# Reading a minibinder's interface with Speckle-type POZ protein-like A

A tyrosine on one of the target's helices, offering both an aromatic ring and a hydroxyl, is the landmark of this site on Speckle-type POZ protein-like A from Caerostris extrusa. A 92-residue minibinder meets it with two helices. All structures and outcomes here are computed, so experiments might show something different.

Target sequence, possibly a single domain: MEVPILRAMLHHTYTGTIESLNIESAGDLLVAADKYQLEDLKRVCCNFLKKNVAVKNVLSILNLGHLHDQDLKEHAMNCICRTCDRFADLEETHEWKTMKEEMPHLAMDVLASLVKSK

Starting binder sequence: SERAQREAVDHVTRAMVELAKLIGALREQREARGDPGDPELKALSRAFEALAEKVARRMRAGELSSLESPATVDVMRQYEELRRRLRAALAQ

A model of the two together, with the target as the first chain:
């Protein structure tokens, strides 16, 4: 765990506030919040990620949801299915190729969901 | 080892989370009594922030290398003292 993530996690637990988030920091903080059972912080991170889903990050957010939060996973999956025309954009990404190699069951879930959404 | 370092950082992090929760509880208690500017709450909050900064510095330097390392033992001793002070303040 990186020092900035530790500071943000403790600050939120102590004050109920968080200074700022981006996609990378919200993901790292979600992992920490899940590990240390900080449900309010986890909700803050998931809400930020859900509001900031884009084609370039949707697979990373899906993976975070798969590992850490079912609602986030379902949101990311729905985003993928709503943008079926854009799956060709995802298919060639490093993130998709990595997911197929390292998490083949999750990759199959994506493909199955795309089929059902048609 | 890398596993020993992860264990030590995890142990210290859990301790720091507990302290953060205790300070939050003390703040809520003092606010409910109409004393949000309580000097004891301010002193305990400063002690927590100092310990948190020490933990951050030692993590960055790789000094929290095992549960038995001097840096980890020192942090845990300060955690126990601050926890005792916070629990006593909450009991008042």
């Amino acid at each position: 765990m990186e020092v900035p993530i530790l500071r943000a996690m403790l600050h939120h637990t102590y004050t109920g506030t968080i200074e700022s988030l981006n996609i990378e920091s919200a993901g790292d903080l979600l992992v920490a919040a899940d590990k240390y059972q900080l449900e309010d912080l986890k909700r803050v991170c998931c809400n930020f990620l859900k509001k900031n889903v884009a084609v370039k990050n949707v697979l990373s957010i899906l993976n975070l949801g798969h590992l850490h939060d079912q609602d986030l996973k379902e949101h990311a999956m729905n985003c993928i299915c709503r943008t079926c025309d854009r799956f060709a954009d995802l298919e060639e990404t490093h993130e998709w190729k990595t997911m197929k190699e390292e998490m083949p069951h999750l990759a199959m879930d994506v493909l199955a969901s795309l089929v059902k959404s048609k | 080892s890398e596993r020993a370092q992860r264990e030590a950082v995890d142990h210290v992090t859990r301790a720091m989370v507990e302290l953060a929760k205790l300070i939050g509880a003390l703040r809520e208690q003092r606010e409910a009594r109409g004393d949000p500017g309580d000097p004891e709450l301010k002193a305990l909050s400063r002690a927590f922030e100092a310990l948190a900064e020490k933990v951050a510095r030692r993590m960055r330097a790789g000094e929290l290398s095992s549960l038995e390392s001097p840096a980890t033992v020192d942090v845990m001793r300060q955690y126990e003292e601050l926890r005792r002070r916070l629990r006593a303040a909450l009991a008042q």

Each design makes replacements in the baseline, the best binder so far, and they are carried forward only if predicted binding improves.

## Around the target's tyrosines

Binder Arg14, on helix 1, rests against target Tyr36. Does R14Q make the binder stick better?

Prediction: No, it makes binding much worse. Gln14 still touches the tyrosine, while binder Arg60 loses target Val3. Arginine's length or charge may matter, but the contacts do not explain so large a loss.

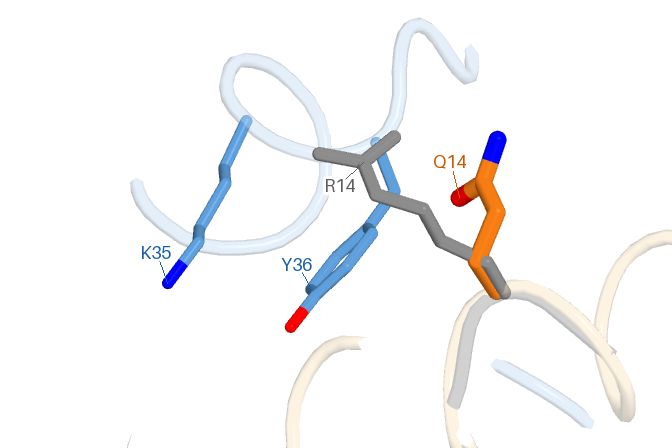
R14Q beside target Lys35 and Tyr36, with the old side chain gray, the new one orange and target residues blue. The close-ups each come from a single predicted structure, whose polar contacts are dashed; a bond that most other predictions lack is treated as absent in the text.

Binder Ile23, on helix 1, lies against target Tyr14. Is I23K an improvement on the baseline?

Prediction: No, a step backward. Lys23 keeps that contact and binder Lys21 reaches target Thr13, but binder Ser45 and Glu49 lose their hydrogen bonds to Tyr14. A charge beside the ring probably unsettles its surroundings.

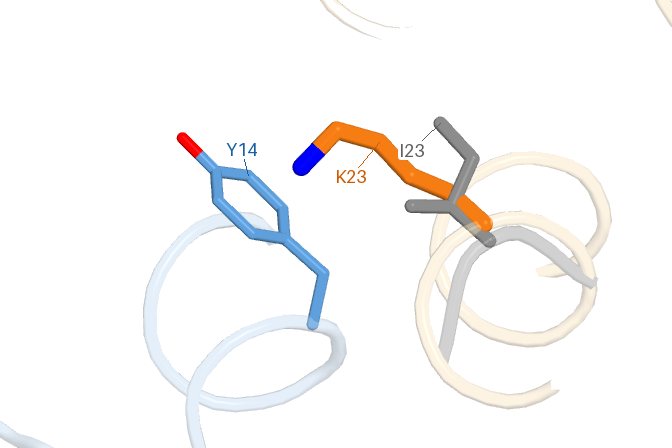
I23K beside target Tyr14.

Binder Phe48 meets target Tyr14 from helix 2. How does F48W affect the bound state?

Prediction: It is destabilised. Trp48 touches target Leu10 as well as Tyr14, but binder Arg27 stops packing against the tyrosine. The larger ring may gain its contact at a neighbour's expense.

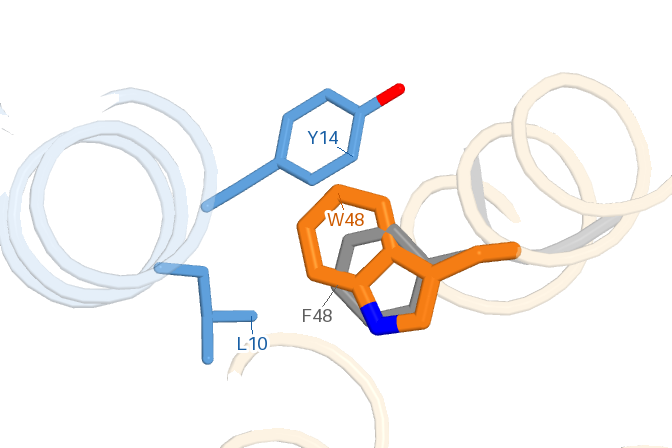
F48W with target Leu10 and Tyr14.

Binder Ser45, on helix 2, touches and hydrogen-bonds to target Tyr14. Is binding enhanced by S45R?

Prediction: No, greatly diminished. Arg45 instead reaches target Val115 and the backbone of Lys118, while binder Arg27 and Glu49 lose contacts with Tyr14. A long side chain seems not to fit the serine's space.

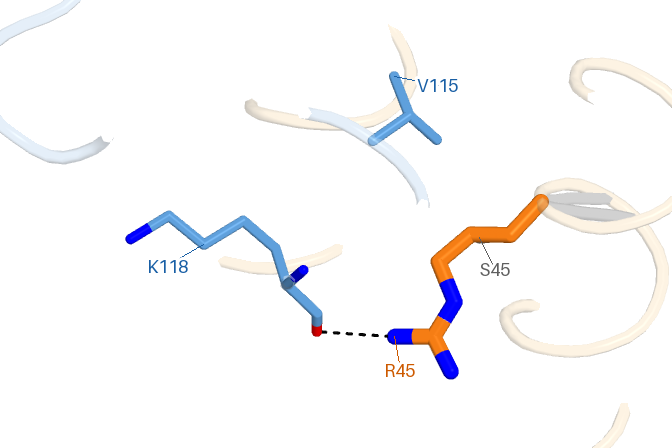
S45R with target Val115 and Lys118, the old binder laid onto the new pose.

## Helix 2 and the patch around target Met1

On binder helix 2, Ser45 bonds to target Tyr14, Glu53 pairs with target Arg7, and Arg60 touches target Val3 near that same arginine. After S45L, E53Y and R60M, is binding more or less avid?

Prediction: Far less avid, it seems. In a different pose, Leu45 grazes target Val115, Met60 meets target His105, and Tyr53 has no steady partner. Losing polar anchors may release the original arrangement, though no single replacement can be blamed.

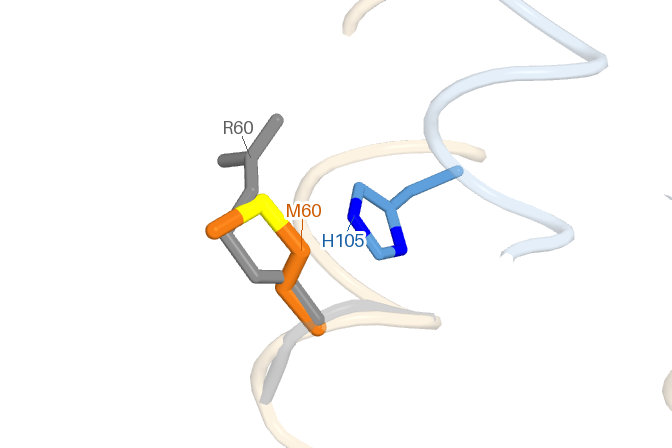
R60M with target His105, the old binder laid onto the new pose.

Binder Thr13, on helix 1, sits against target Met1 and Tyr36. Does T13L help the binder stick?

Prediction: No, binding becomes much worse. No reliable bound arrangement emerges. Leucine branches farther from the backbone than threonine, and that shape may fit poorly here.

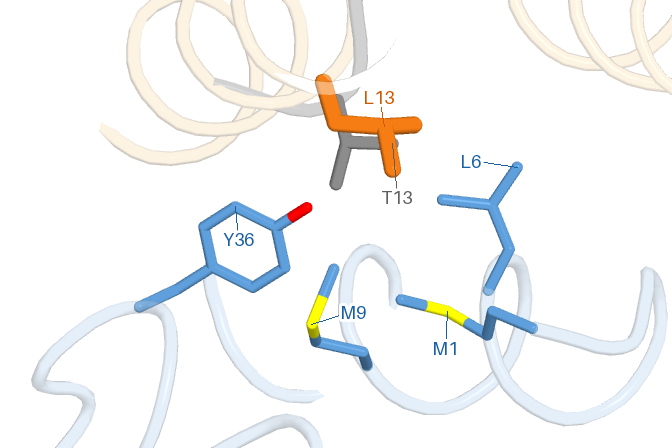
T13L with target Met1, Leu6, Met9 and Tyr36.

Binder Glu53 forms a salt bridge from helix 2 to target Arg7. Does E53W improve on the baseline?

Prediction: No, a large step backward. Trp53 finds no lasting contact. Binder Arg60 no longer lies near the like charge of target Arg7, but any relief apparently cannot repay the lost salt bridge.

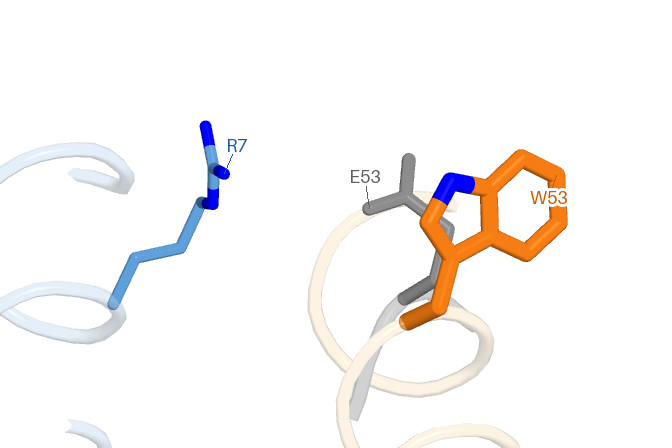
E53W beside target Arg7.

Binder Ser45 offers its small hydroxyl to target Tyr14. What does S45M do to the bound state?

Prediction: It is strongly destabilised. The binder cannot be placed with confidence. Since neutral methionine fares badly as arginine does, bulk or loss of the hydroxyl is a likelier cause than charge alone.

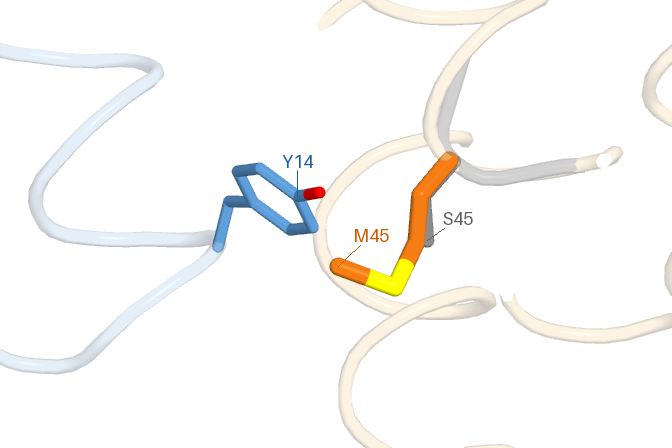
S45M with target Tyr14, the variant laid onto the earlier design's pose.

Binder Met16, on helix 1, touches target Leu10, while binder Arg27 and Ser45 touch and hydrogen-bond to target Tyr14. Do M16A, R27Y and S45A enhance binding?

Prediction: No, it is sharply diminished. The pose is left uncertain. Removing nonpolar packing and hydrogen bonds together may be too costly, but their shares cannot be separated.

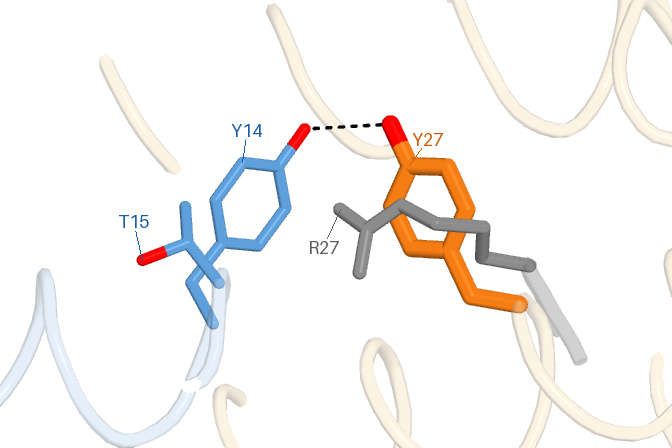
R27Y with target Tyr14 and Thr15.

Binder Thr13 presents a partly polar side chain to target Met1 and Tyr36. After T13I, does the binder hold on more or less avidly?

Prediction: More avidly, it seems, and this design becomes the baseline. Ile13 keeps both partners and adds target Leu6. Binder Phe48 gains target Leu10, and binder Ala56 takes over target Val3 from Met59. Target Tyr14 loses its hydrogen bond to binder Ser45 and its packing with Glu49, so neither appears indispensable. Unlike leucine, isoleucine keeps threonine's branch next to the backbone, which probably preserves the fit while adding nonpolar surface.

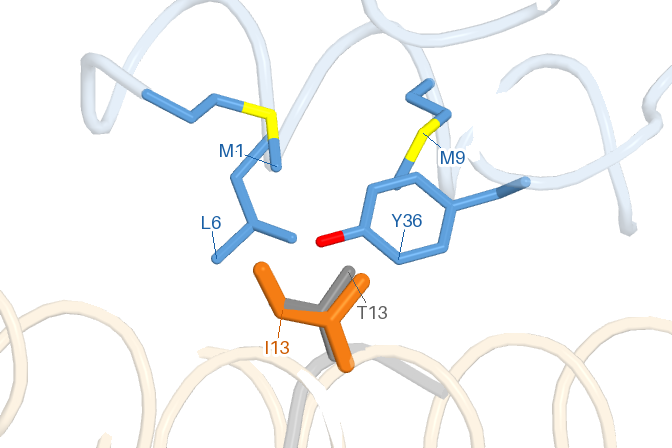
T13I with target Met1, Leu6, Met9 and Tyr36.

## Across the face of both helices

Binder Asp10, on helix 1, hydrogen-bonds to target Tyr36, binder Phe48 touches target Leu10 and Tyr14, and binder Glu53 pairs with target Arg7. Do D10N, F48P and E53P make the binder stick better?

Prediction: No, they make binding far worse. No dependable pose is found. Proline lacks the backbone hydrogen that helical bonding needs, so damage to helix 2 is plausible, on top of the lost side chains.

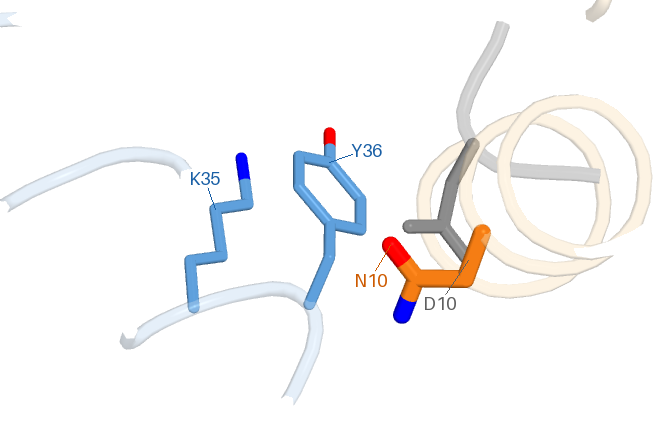
D10N with target Lys35 and Tyr36.

Along binder helix 1, Asp10 bonds to target Tyr36, Ile13 touches target Met1, Leu6 and Tyr36, and Ile23 meets target Tyr14. Is the design with D10E, I13T and I23V an improvement?

Prediction: No, roughly equal, so the baseline stays. The pose differs, however: Thr13 meets target Lys100 and Met108, Val23 meets target Val115, and Glu10 has no regular partner. The tie therefore says little about how these replacements suit the original site.

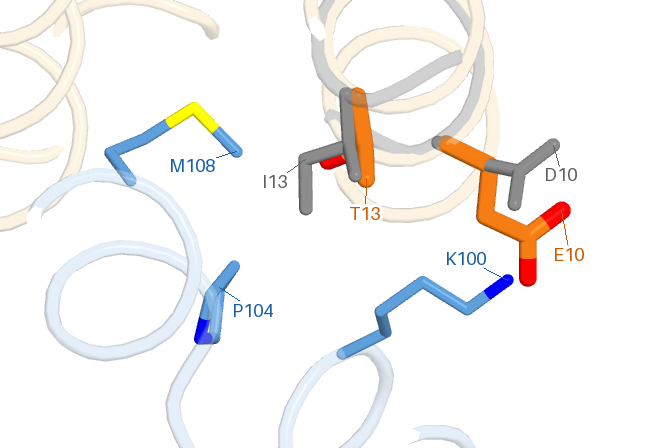
I13T and D10E with target Lys100, Pro104 and Met108, the old binder laid onto the new pose.

On binder helix 2, Phe48 touches target Leu10 and Tyr14, Val55 grazes target Leu6, and Ala56 meets target Val3. How do F48L, V55R and A56P affect the bound state?

Prediction: It is greatly destabilised. Arg55 reaches target Leu6 and Pro56 keeps target Val3, but Leu48 has no steady contact, and binder Ile13 and Met59 lose Leu6. A missing ring, a charge in a nonpolar patch and a strained helix could each contribute.

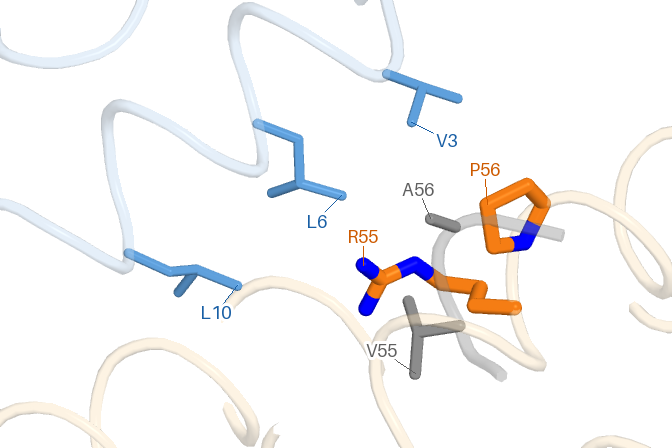
A56P and V55R with target Val3, Leu6 and Leu10.

Binder Ile13 touches target Met1, Leu6 and Tyr36, binder Arg14 shares that tyrosine, and binder Arg27 contacts target Thr15 and the Tyr14 backbone. Is binding enhanced by I13A, R14D and R27M?

Prediction: No, much diminished. The binder sits differently, with Ala13 against target Lys100, Asp14 in a salt bridge to that lysine, and Met27 against target Lys118. The new charge pair apparently cannot make up for the original packing.

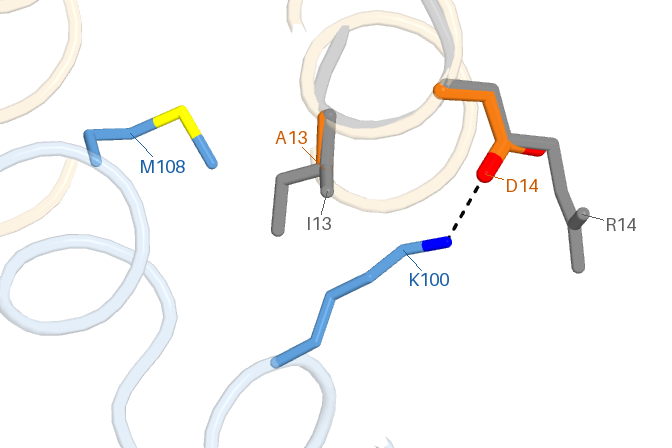
I13A and R14D with target Lys100 and Met108, the old binder laid onto the new pose.

Binder Ile23 touches target Tyr14, binder Arg27 contacts that residue's backbone and target Thr15, and binder Arg60 only brushes target Val3. After I23V, R27N and R60E, is binding more or less avid?

Prediction: More avid, it seems, and all three replacements join T13I in the baseline. Val23 keeps target Tyr14, Asn27 has no lasting contact, and Glu60 settles against target Val3. Less positive charge may suit a surface bearing target Arg7, but no replacement is tested alone, so the credit belongs to the set.

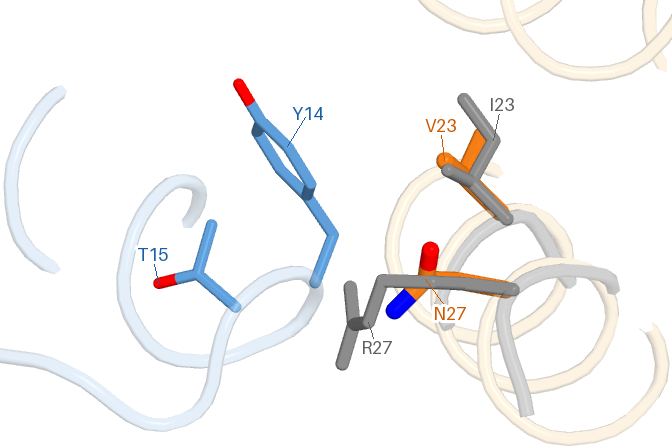
R27N and I23V with target Tyr14 and Thr15.

## The middle of helix 1 and the loops

Binder Met16 lies against target Leu10, while binder Asp38, in a loop, and Lys42, on helix 2, have no steady target partner. Do M16L, D38S and K42Q make the binder stick better?

Prediction: No, binding stays roughly where it is. Leu16 keeps the contact, and Ser38 and Gln42 remain uninvolved, which probably explains the lack of change.

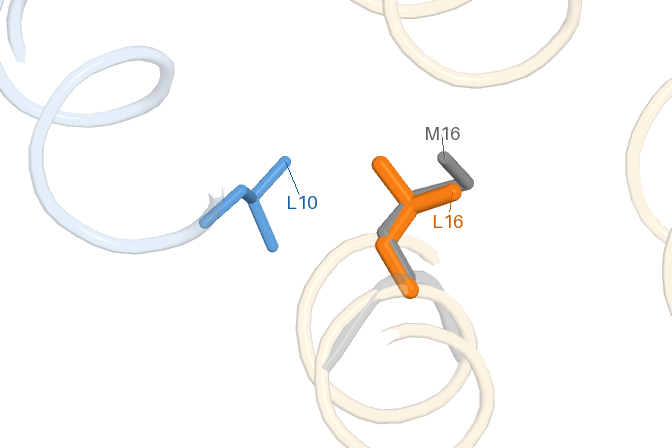
M16L beside target Leu10.

Binder loop residues Glu63, Leu64 and Ser65 make no sustained contact with the target. Do E63R, L64I and S65T improve on the baseline?

Prediction: No, roughly equal. The new residues do not engage the target either, so even a charge reversal seems tolerated here.

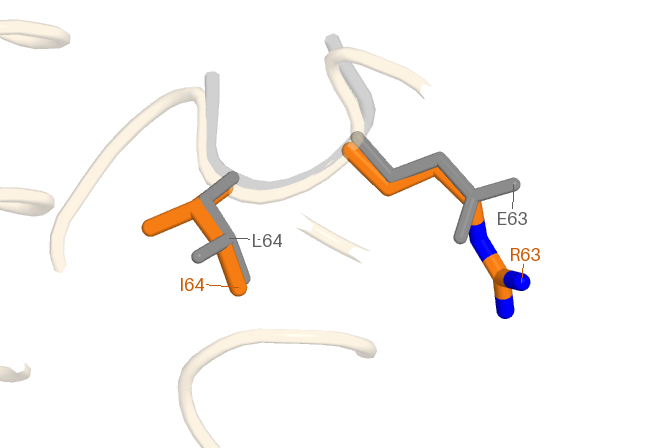
E63R and L64I, with no target residue near enough to draw.

Binder Met16 still rests on target Leu10 in the baseline. What is the impact of M16L alone on the bound state?

Prediction: It is essentially unaltered, and methionine stays. Leu16 touches the same partner, suggesting that either medium-sized nonpolar side chain serves.

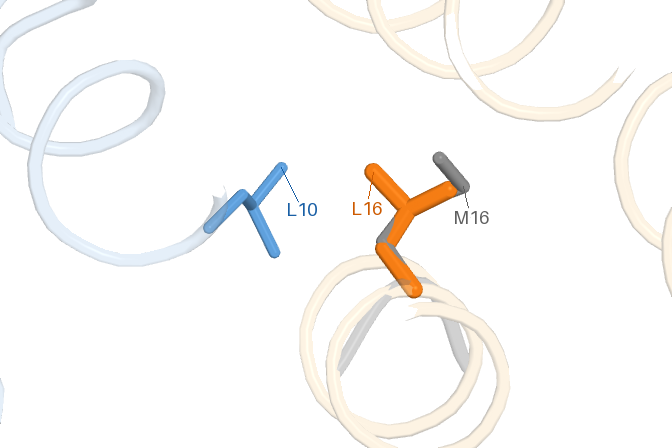
M16L with target Leu10.

Binder Asp10 pairs with target Lys35 and bonds to Tyr36, binder Ala20 meets target Thr13, and binder Glu60 touches target Val3. Is binding enhanced by D10S, A20F and E60Q?

Prediction: No, severely diminished. No trustworthy placement emerges. Phenylalanine may overfill the alanine's space, and serine cannot form the salt bridge, but the individual effects are unresolved.

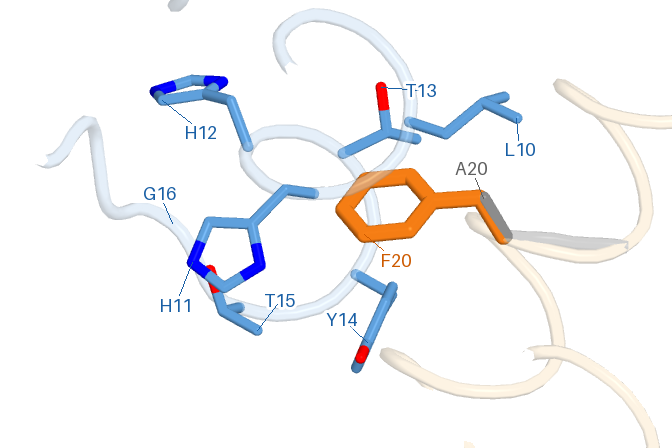
A20F with target Leu10 through Gly16, the variant laid onto the earlier design's pose.

## The whole interface

The best design carries T13I, I23V, R27N and R60E. It is predicted to bind far better than the starting binder, with a confidently modelled interface.

Final binder sequence: SERAQREAVDHVIRAMVELAKLVGALNEQREARGDPGDPELKALSRAFEALAEKVARRMEAGELSSLESPATVDVMRQYEELRRRLRAALAQ

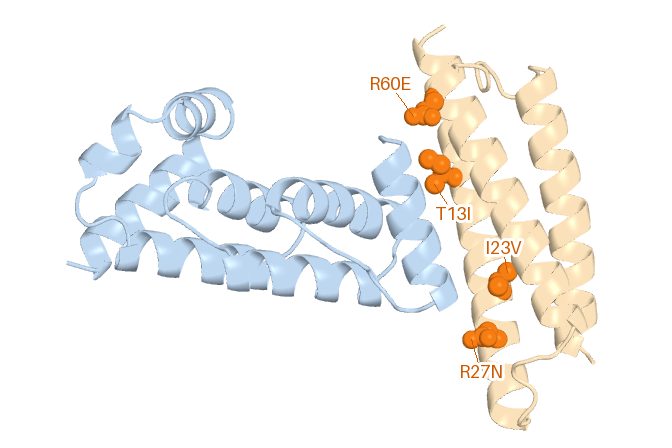
The final complex, with the target pale blue, the binder pale orange and side chains that differ from the start as orange spheres.

The predictions favor a closely fitted nonpolar centre. Binder position 13 does best with isoleucine against target Met1, Leu6 and Tyr36, and position 16 accepts methionine or leucine against target Leu10. Binder Val23 and Phe48 flank target Tyr14, with binder Glu49 supplying a hydrogen bond. Binder Ala20 and Lys21 meet target Thr13, Ala56 and Glu60 cover target Val3, and Met59 covers target Leu6.

Around that centre, they favor keeping acidic residues at binder positions 10 and 53, opposite target Lys35 and Arg7, along with arginine at 14 and serine at 45. They disfavor leucine at binder position 13, lysine at 23, long side chains at 45 and tryptophan at 48 or 53. Prolines in helix 2 and bulk at position 20 also look risky, though that evidence comes only from combined replacements.